Scientist: This site asks a binder to handle mixed chemistry: a helix where hydrophobic and charged side chains sit together, and a neighbouring loop with acidic groups and exposed backbone. It belongs to a DUF3168 domain-containing protein from Flavobacterium, and the binder is a nanobody.

The target sequence is: MKEVSRKLFEFLTAQSAFTDVIGEIDGVRKLYPIIADSDTPLPFSTYRLREQDGETKDCSAYIITLAAYFNDYDQALDFSDAMTPLIKKKYEWFNSEPEYDEVTSFYISFINFKINN

The starting nanobody is: QVQLVESGGALVQPGGSLRLSCAASGFTVSGNSARWYRQAPGKEREWVAGMGPFGTEISYEDSVKGRFTISRDDARNTVYLQMNSLKPEDTAVYYCNVFDNRFYWGQGTQVTVSS

Modelled complex:
Amino acid sequence: MKEVSRKLFEFLTAQSAFTDVIGEIDGVRKLYPIIADSDTPLPFSTYRLREQDGETKDCSAYIITLAAYFNDYDQALDFSDAMTPLIKKKYEWFNSEPEYDEVTSFYISFINFKINN
Amino acid sequence: QVQLVESGGALVQPGGSLRLSCAASGFTVSGNSARWYRQAPGKEREWVAGMGPFGTEISYEDSVKGRFTISRDDARNTVYLQMNSLKPEDTAVYYCNVFDNRFYWGQGTQVTVSS
């Protein structure tokens, strides 16, 4: 689990398409496992990992849900459009889905893909 | 229970060095981001240094760049701030801060830089 989180973090933070959009607060990237602090200013990103059965004990796959949160629908679309080709180039991509959360009033870019470990 | 305990603060002369420690219990520093802040008397708390969750993406406030180094020791579950070439302007209470679903703060350690 931690090695996959490290791989994901290193991949995302190497992409200018990610880092130009998801900035830092007090010297730390606004990229969080699962949830961000409630006061985190937009935009920010979260990720979730779900382990999937592999062929052997040492062969695991992880389903990644990357989310980026925005005040603006076009920004969520732009993030999806910029990141999807980069993810497709390196990993098995499933879908990219912009959504609106009525509770928070955030527009969310969801990108789902797999990392083999 | 998550606890952070800062230590290593002292009185030093200008040009001196100190290493601050932030010992964590109740969570693991590996895989979590960490920050140092400082607060001088009568001033607002200011950010000093930050480190991403995997010991990468390290950054510093401009006035401490080249003099201060943030690091961690995963085996000791401790975050460090190495402070070199200390100046009177560095006099403050230093706090470490970590995030694990919420922000946690230590009680601080006093650094005094004076002739």

Colleague: Every structure and outcome here is computed, and none has been checked by experiment. Numbering runs sequentially along each chain, not by an antibody scheme. At the start, the nanobody's CDR2 lies against the target helix around F9. Its R35 and framework residues Y37 and W47 hydrogen-bond to the target loop around D26, while CDR3 reaches target D37.

Scientist: Substitutions are in the nanobody, and each trial builds on the best design so far, the parent. Take T56→V/F99→Y. T56 in CDR2 grazes target F9, and F99 in CDR3 rests on target Y32, A36 and D37. Should I expect binding to stay intact, or change?

Colleague: Expect a change for the better, and this becomes the parent. V56 packs on target F9 and E10, while Y99 keeps only D37. Nanobody E57 loses its contact with F9, and F103 its contact with D37. Swapping a hydroxyl for a methyl plausibly suits the aromatic F9, though either substitution could be responsible.

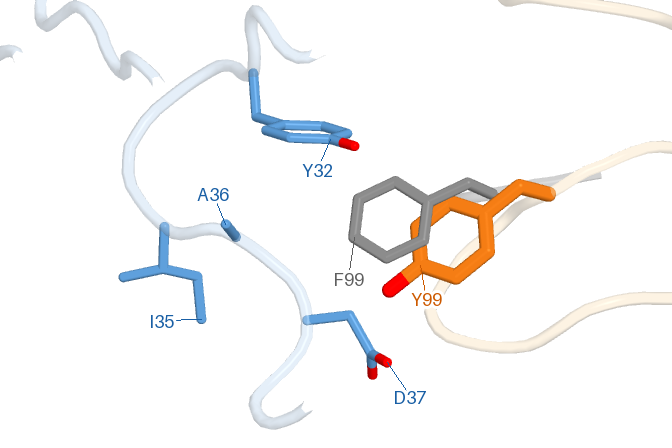
F99→Y near target Y32, I35, A36 and D37, with the old side chain gray, the new one orange and target residues blue. Throughout, dashed lines are the polar contacts of just the one model drawn; only those that persist from model to model count as bonds in the text.

Scientist: Judge R35→P/F54→M/S59→R. R35 in CDR1 hydrogen-bonds to the backbone of target I25 and D26 and leans on D26 and V28. In CDR2, F54 covers target S5, R6 and F9, and S59 bonds to the backbone of G27. Does binding drop?

Colleague: Yes, predicted binding drops steeply, with no reliable docking arrangement. Proline cannot donate arginine's hydrogen bonds and may distort the strand, but helix and loop contacts change together here.

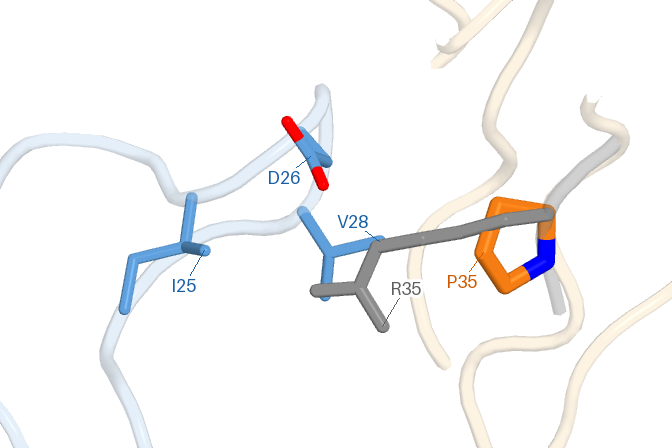
R35→P overlaid on the parent's pose, with target I25, D26 and V28.

Scientist: In A34→E/P53→E/E57→D, A34 in CDR1 skims target V28 and P53 in CDR2 sits on F9. E57 touches target T13 and forms a salt bridge with R29, close to the like-charged E24. Is affinity lost or gained?

Colleague: Predicted affinity falls a long way, and the complex becomes uncertain. A carboxylate is probably a poor partner for F9, and the shorter aspartate may not reach R29.

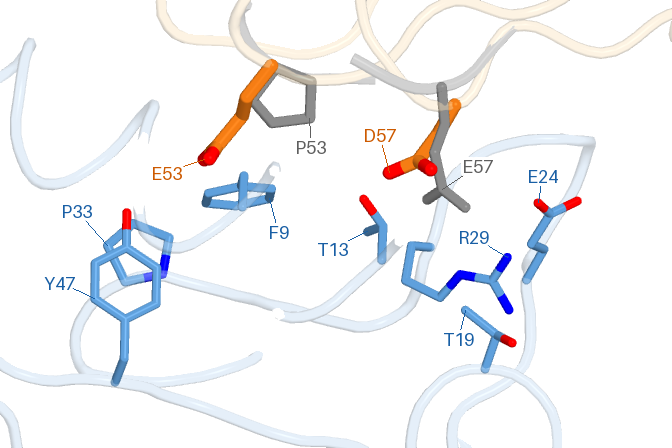
E57→D and P53→E overlaid on the parent's pose, near target F9, T13, E24 and R29.

Scientist: Is S59→T/N101→L a gain-of-affinity change? S59 has its bond to target G27, and N101 in CDR3 just brushes target D37.

Colleague: No, computed affinity is about the same, so the parent stays. T59 keeps the backbone bond and also packs on G27, while L101 makes no lasting contact. Threonine retains a small side chain with a hydroxyl, which seems enough here.

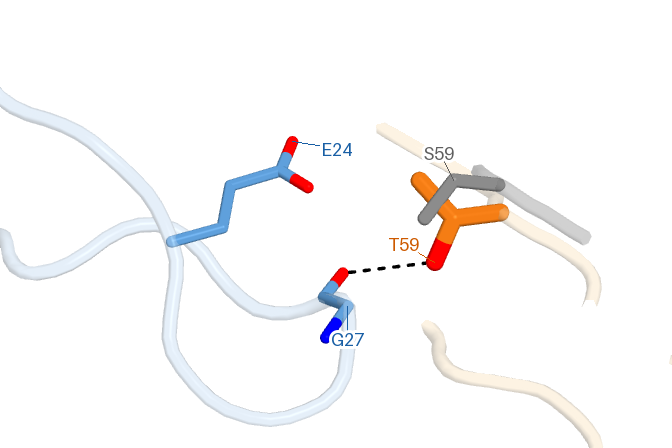
S59→T beside target E24 and G27.

Scientist: F54→D/E57→T replaces the ring on the target helix and the partner of target R29. Does it make a better binder?

Colleague: No, a far worse one by prediction, without a dependable pose. Aspartate might seem a match for target R6, but it gives up broad nonpolar contact, and threonine cannot form the salt bridge. Either loss could matter.

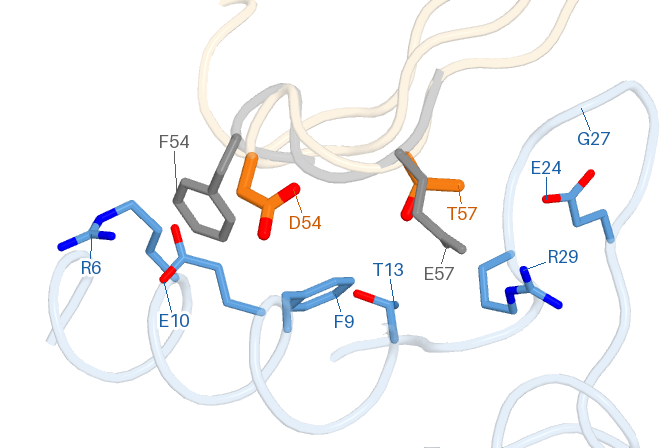
E57→T and F54→D overlaid on the parent's pose, near target R6, F9, T13 and R29.

Scientist: Consider S33→N/G50→L/M51→L. S33 in CDR1 rests on target V28. In CDR2, G50 lightly touches target D26, G27 and V28, and M51 grazes V28. Should I expect binding to change?

Colleague: Expect it to change greatly for the worse, with no settled placement on the target. Positions 33 and 50 both grow, so crowding against the loop is a reasonable guess.

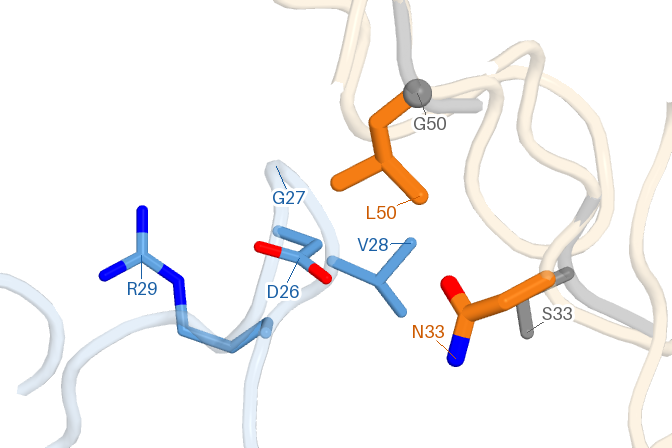
S33→N and G50→L overlaid on the parent's pose, with target D26 through R29.

Scientist: Judge R35→E/G50→S/M51→R, where all three old residues face that target loop and R35 bonds to its backbone. Does binding drop?

Colleague: Yes, sharply in the prediction, and no convincing complex emerges. Glutamate cannot donate those hydrogen bonds and would put negative charge beside target D26. The other substitutions may add to the damage.

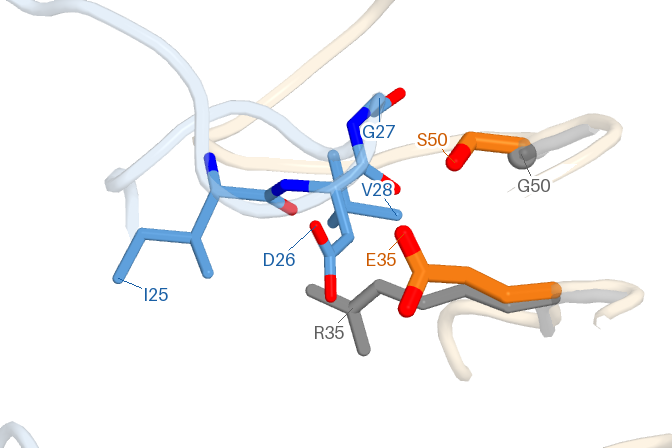
R35→E and G50→S overlaid on the parent's pose, with target I25 through V28.

Scientist: R35→Y/S59→E/N101→T alters the residues bonding to the backbone of target I25, D26 and G27, plus the light touch on D37. Does it lose or gain affinity?

Colleague: It loses a great deal of predicted affinity, and its position is unresolved. The change may leave backbone carbonyls without partners while adding an acid near an already acidic loop.

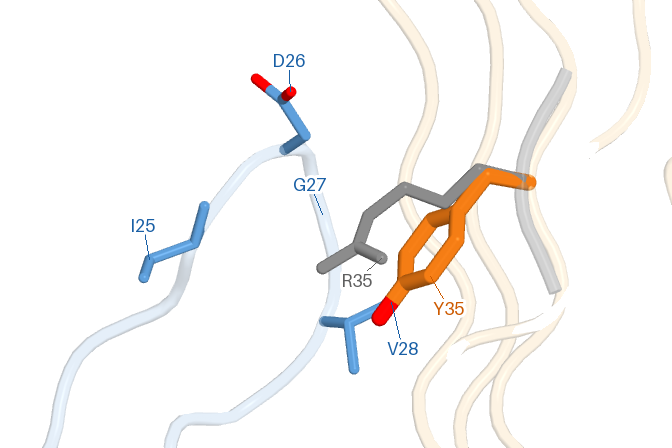
R35→Y overlaid on the parent's pose, with target I25 through V28.

Scientist: Is R35→H/P53→W/S59→Y a gain-of-affinity change? R35 and S59 hold the target loop, and P53 meets target F9.

Colleague: No, modelled affinity is greatly reduced, with no trustworthy pose. Histidine has less reach than arginine and is mostly neutral, while the large rings at 53 and 59 may not fit.

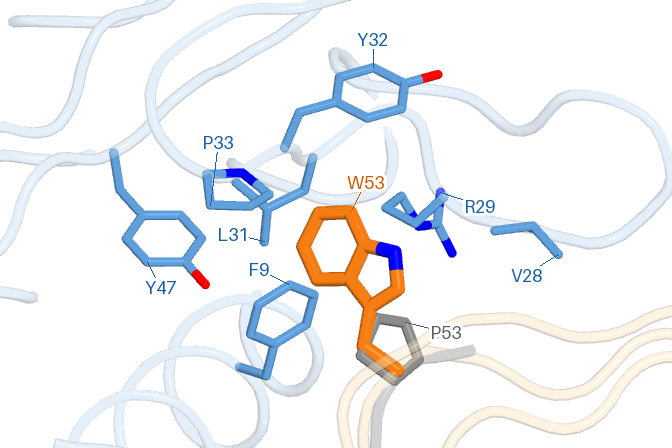
P53→W overlaid on the parent's pose, near target F9, V28, R29 and Y32.

Scientist: With A34→L/R35→F/S59→Y, the old residues are the alanine skimming target V28 and the same pair of backbone-bonding residues. Is this a better binder?

Colleague: No, it is predicted to be much worse and finds no clear docking position. Phenylalanine offers surface but no hydrogen-bond donor, which likely suits this polar loop poorly, though it is not tested alone.

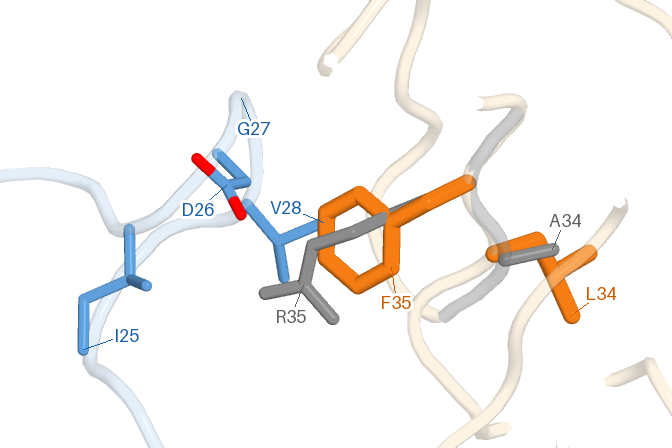
R35→F and A34→L overlaid on the parent's pose, with target I25 through V28.

Scientist: R35→L/S59→F changes only that pair, which bonds to target I25, D26 and G27. Should I expect binding to stay intact?

Colleague: Expect a large change for the worse, with the pose in doubt. Neither new side chain can hydrogen-bond, suggesting that hydrophobic bulk cannot stand in for these polar contacts. Their separate contributions remain unknown.

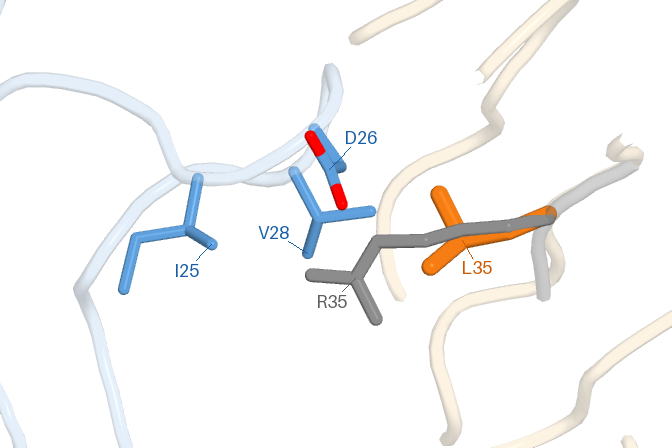
R35→L overlaid on the parent's pose, with target I25, D26 and V28.

Scientist: Judge S30→E/G31→T/S33→A, all in CDR1. S30 grazes target K2, G31 has no persistent contact, and S33 rests on target V28. Does binding drop?

Colleague: No, predicted binding climbs, and this becomes the parent. E30 forms salt bridges with target K2 and R6, T31 packs on K2, and A33 keeps the V28 contact. An acid complements the basic start of the helix, and alanine suits a nonpolar neighbour, so the credit may be shared.

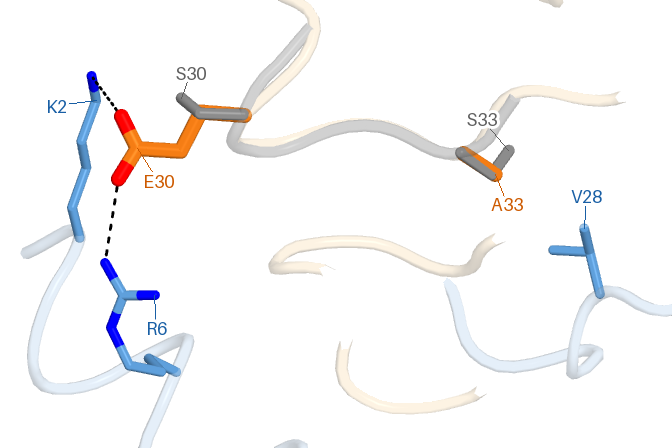
S30→E and S33→A with target K2, R6 and V28.

Scientist: In this parent, F54 still covers target S5, R6 and F9, and S59 packs on target G27. Does F54→Q/S59→Y lose or gain affinity?

Colleague: It loses heavily in the prediction, leaving no credible pose. Glutamine is probably a poor replacement for a ring against F9, and tyrosine may crowd G27.

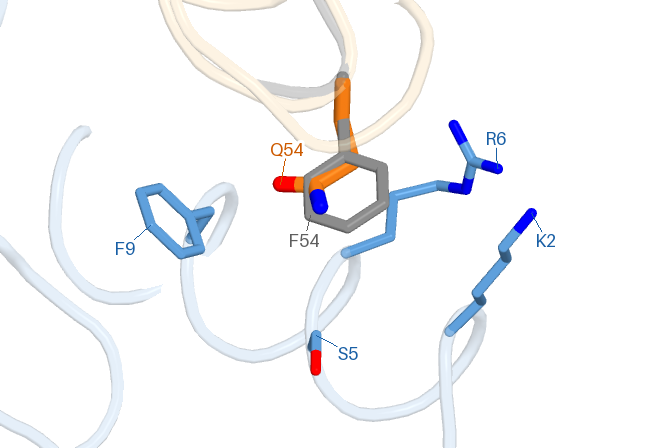
F54→Q overlaid on the parent's pose, with target K2, S5, R6 and F9.

Scientist: Is G52→S/P53→E/E57→Y a gain-of-affinity change? G52 in CDR2 makes no regular contact, P53 sits on target F9, and E57 touches target T13 and pairs with R29.

Colleague: No, computed affinity is far lower and the binding mode is undefined. Charge again replaces proline beside F9, and the salt bridge is forfeited. Changing glycine and proline together could also reshape CDR2.

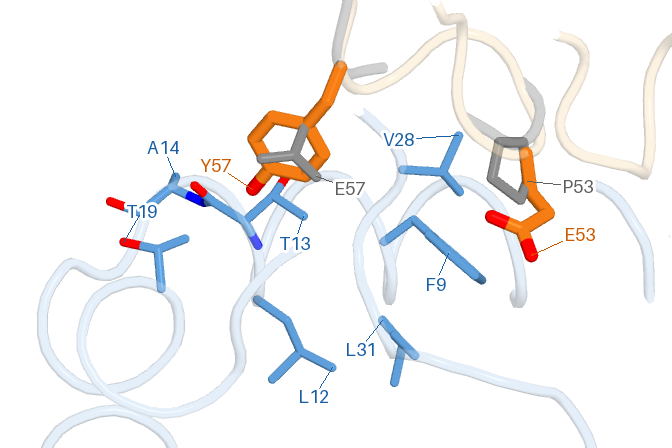
E57→Y and P53→E overlaid on the parent's pose, near target F9, L12, T13 and V28.

Scientist: E30→I/A33→G/F54→Q changes the acid paired with target K2 and R6, the methyl on V28 and the ring on the helix. Does that make a better binder?

Colleague: No, a much worse one is predicted, with no firm placement. Each substitution removes a charge or nonpolar surface that the parent uses, so the loss is plausible but has no single identifiable cause.

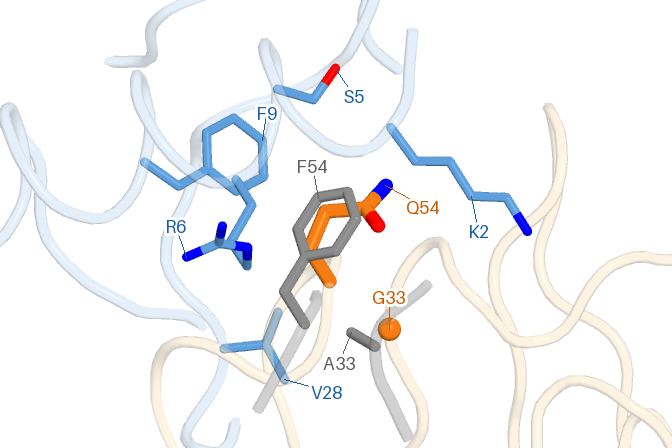
F54→Q and A33→G with target K2, S5, R6, F9 and V28.

Scientist: M51→V/F54→L keeps both positions hydrophobic. M51 skims target V28, and F54 lies across target S5, R6 and F9. Should I expect binding to stay intact?

Colleague: Expect it to become far worse, although a pose is still modelled. V51 skims V28 as before, and nanobody E30 gains packing on target K2. L54 touches S5 and R6, with a backbone hydrogen bond to R6, but no longer reaches F9. That suggests the aromatic contact matters, though V51 might also disturb the nanobody internally.

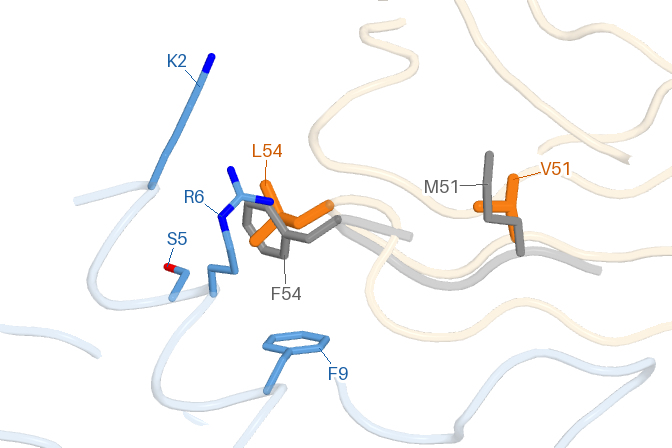
F54→L and M51→V with target K2, S5, R6 and F9.

Scientist: Judge A34→M/G50→A/F103→H. A34 grazes target V28, G50 lightly touches target D26 and G27, and F103 in CDR3 has no stable contact. Does binding drop?

Colleague: No, predicted binding climbs, and these substitutions are kept. A50 packs on G27, while neither M34 nor H103 steadily touches the target. A methyl may fill a small gap where the earlier leucine and serine would be too bulky or polar, but none was tried alone. The contacts do not explain any contribution from M34 or H103.

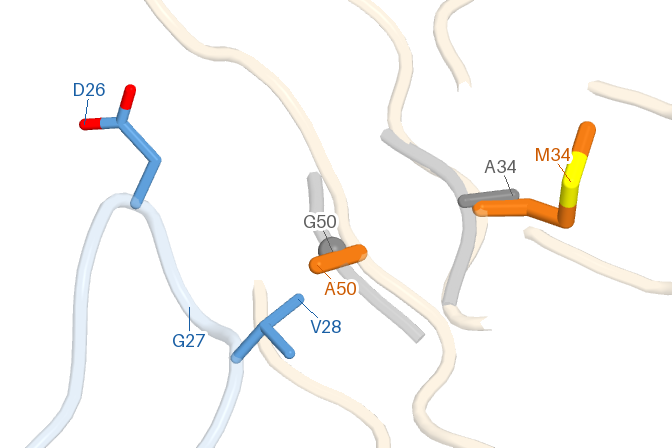
G50→A and A34→M with target D26, G27 and V28.

Scientist: Which design comes out best overall?

Colleague: That one, carrying S30→E/G31→T/S33→A/A34→M/G50→A/T56→V/F99→Y/F103→H. It is predicted to bind far better than the start, with a confidently modelled interface.

Its sequence is: QVQLVESGGALVQPGGSLRLSCAASGFTVETNAMRWYRQAPGKEREWVAAMGPFGVEISYEDSVKGRFTISRDDARNTVYLQMNSLKPEDTAVYYCNVYDNRHYWGQGTQVTVSS

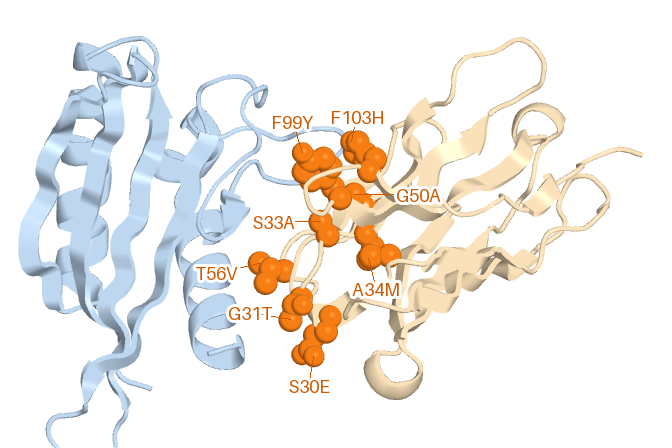
The whole final complex, with the target pale blue, the nanobody pale orange and side chains that differ from the start as orange spheres.

Scientist: So what does this target want from a binder?

Colleague: On the target helix, the predictions favor nonpolar cover for F9, from an aromatic nanobody F54 flanked by P53 and V56. At the helix's basic start they favor an acid: E30 pairs with target K2 in the final complex, with T31 packed alongside.

On the target loop, they favor hydrogen bonds from nanobody R35, the never-varied Y37 and W47, and serine or threonine at 59. Small alanines at 33 and 50 fit against target V28 and G27. Nanobody E57 pairs with target R29, and Y99 ends up hydrogen-bonded to target D37.

They argue against replacing R35 or F54, putting acids against target F9, losing the glutamate at 57, or adding bulk at 50 and 59. Because the substitutions always come in groups, each of these single-position preferences remains an inference.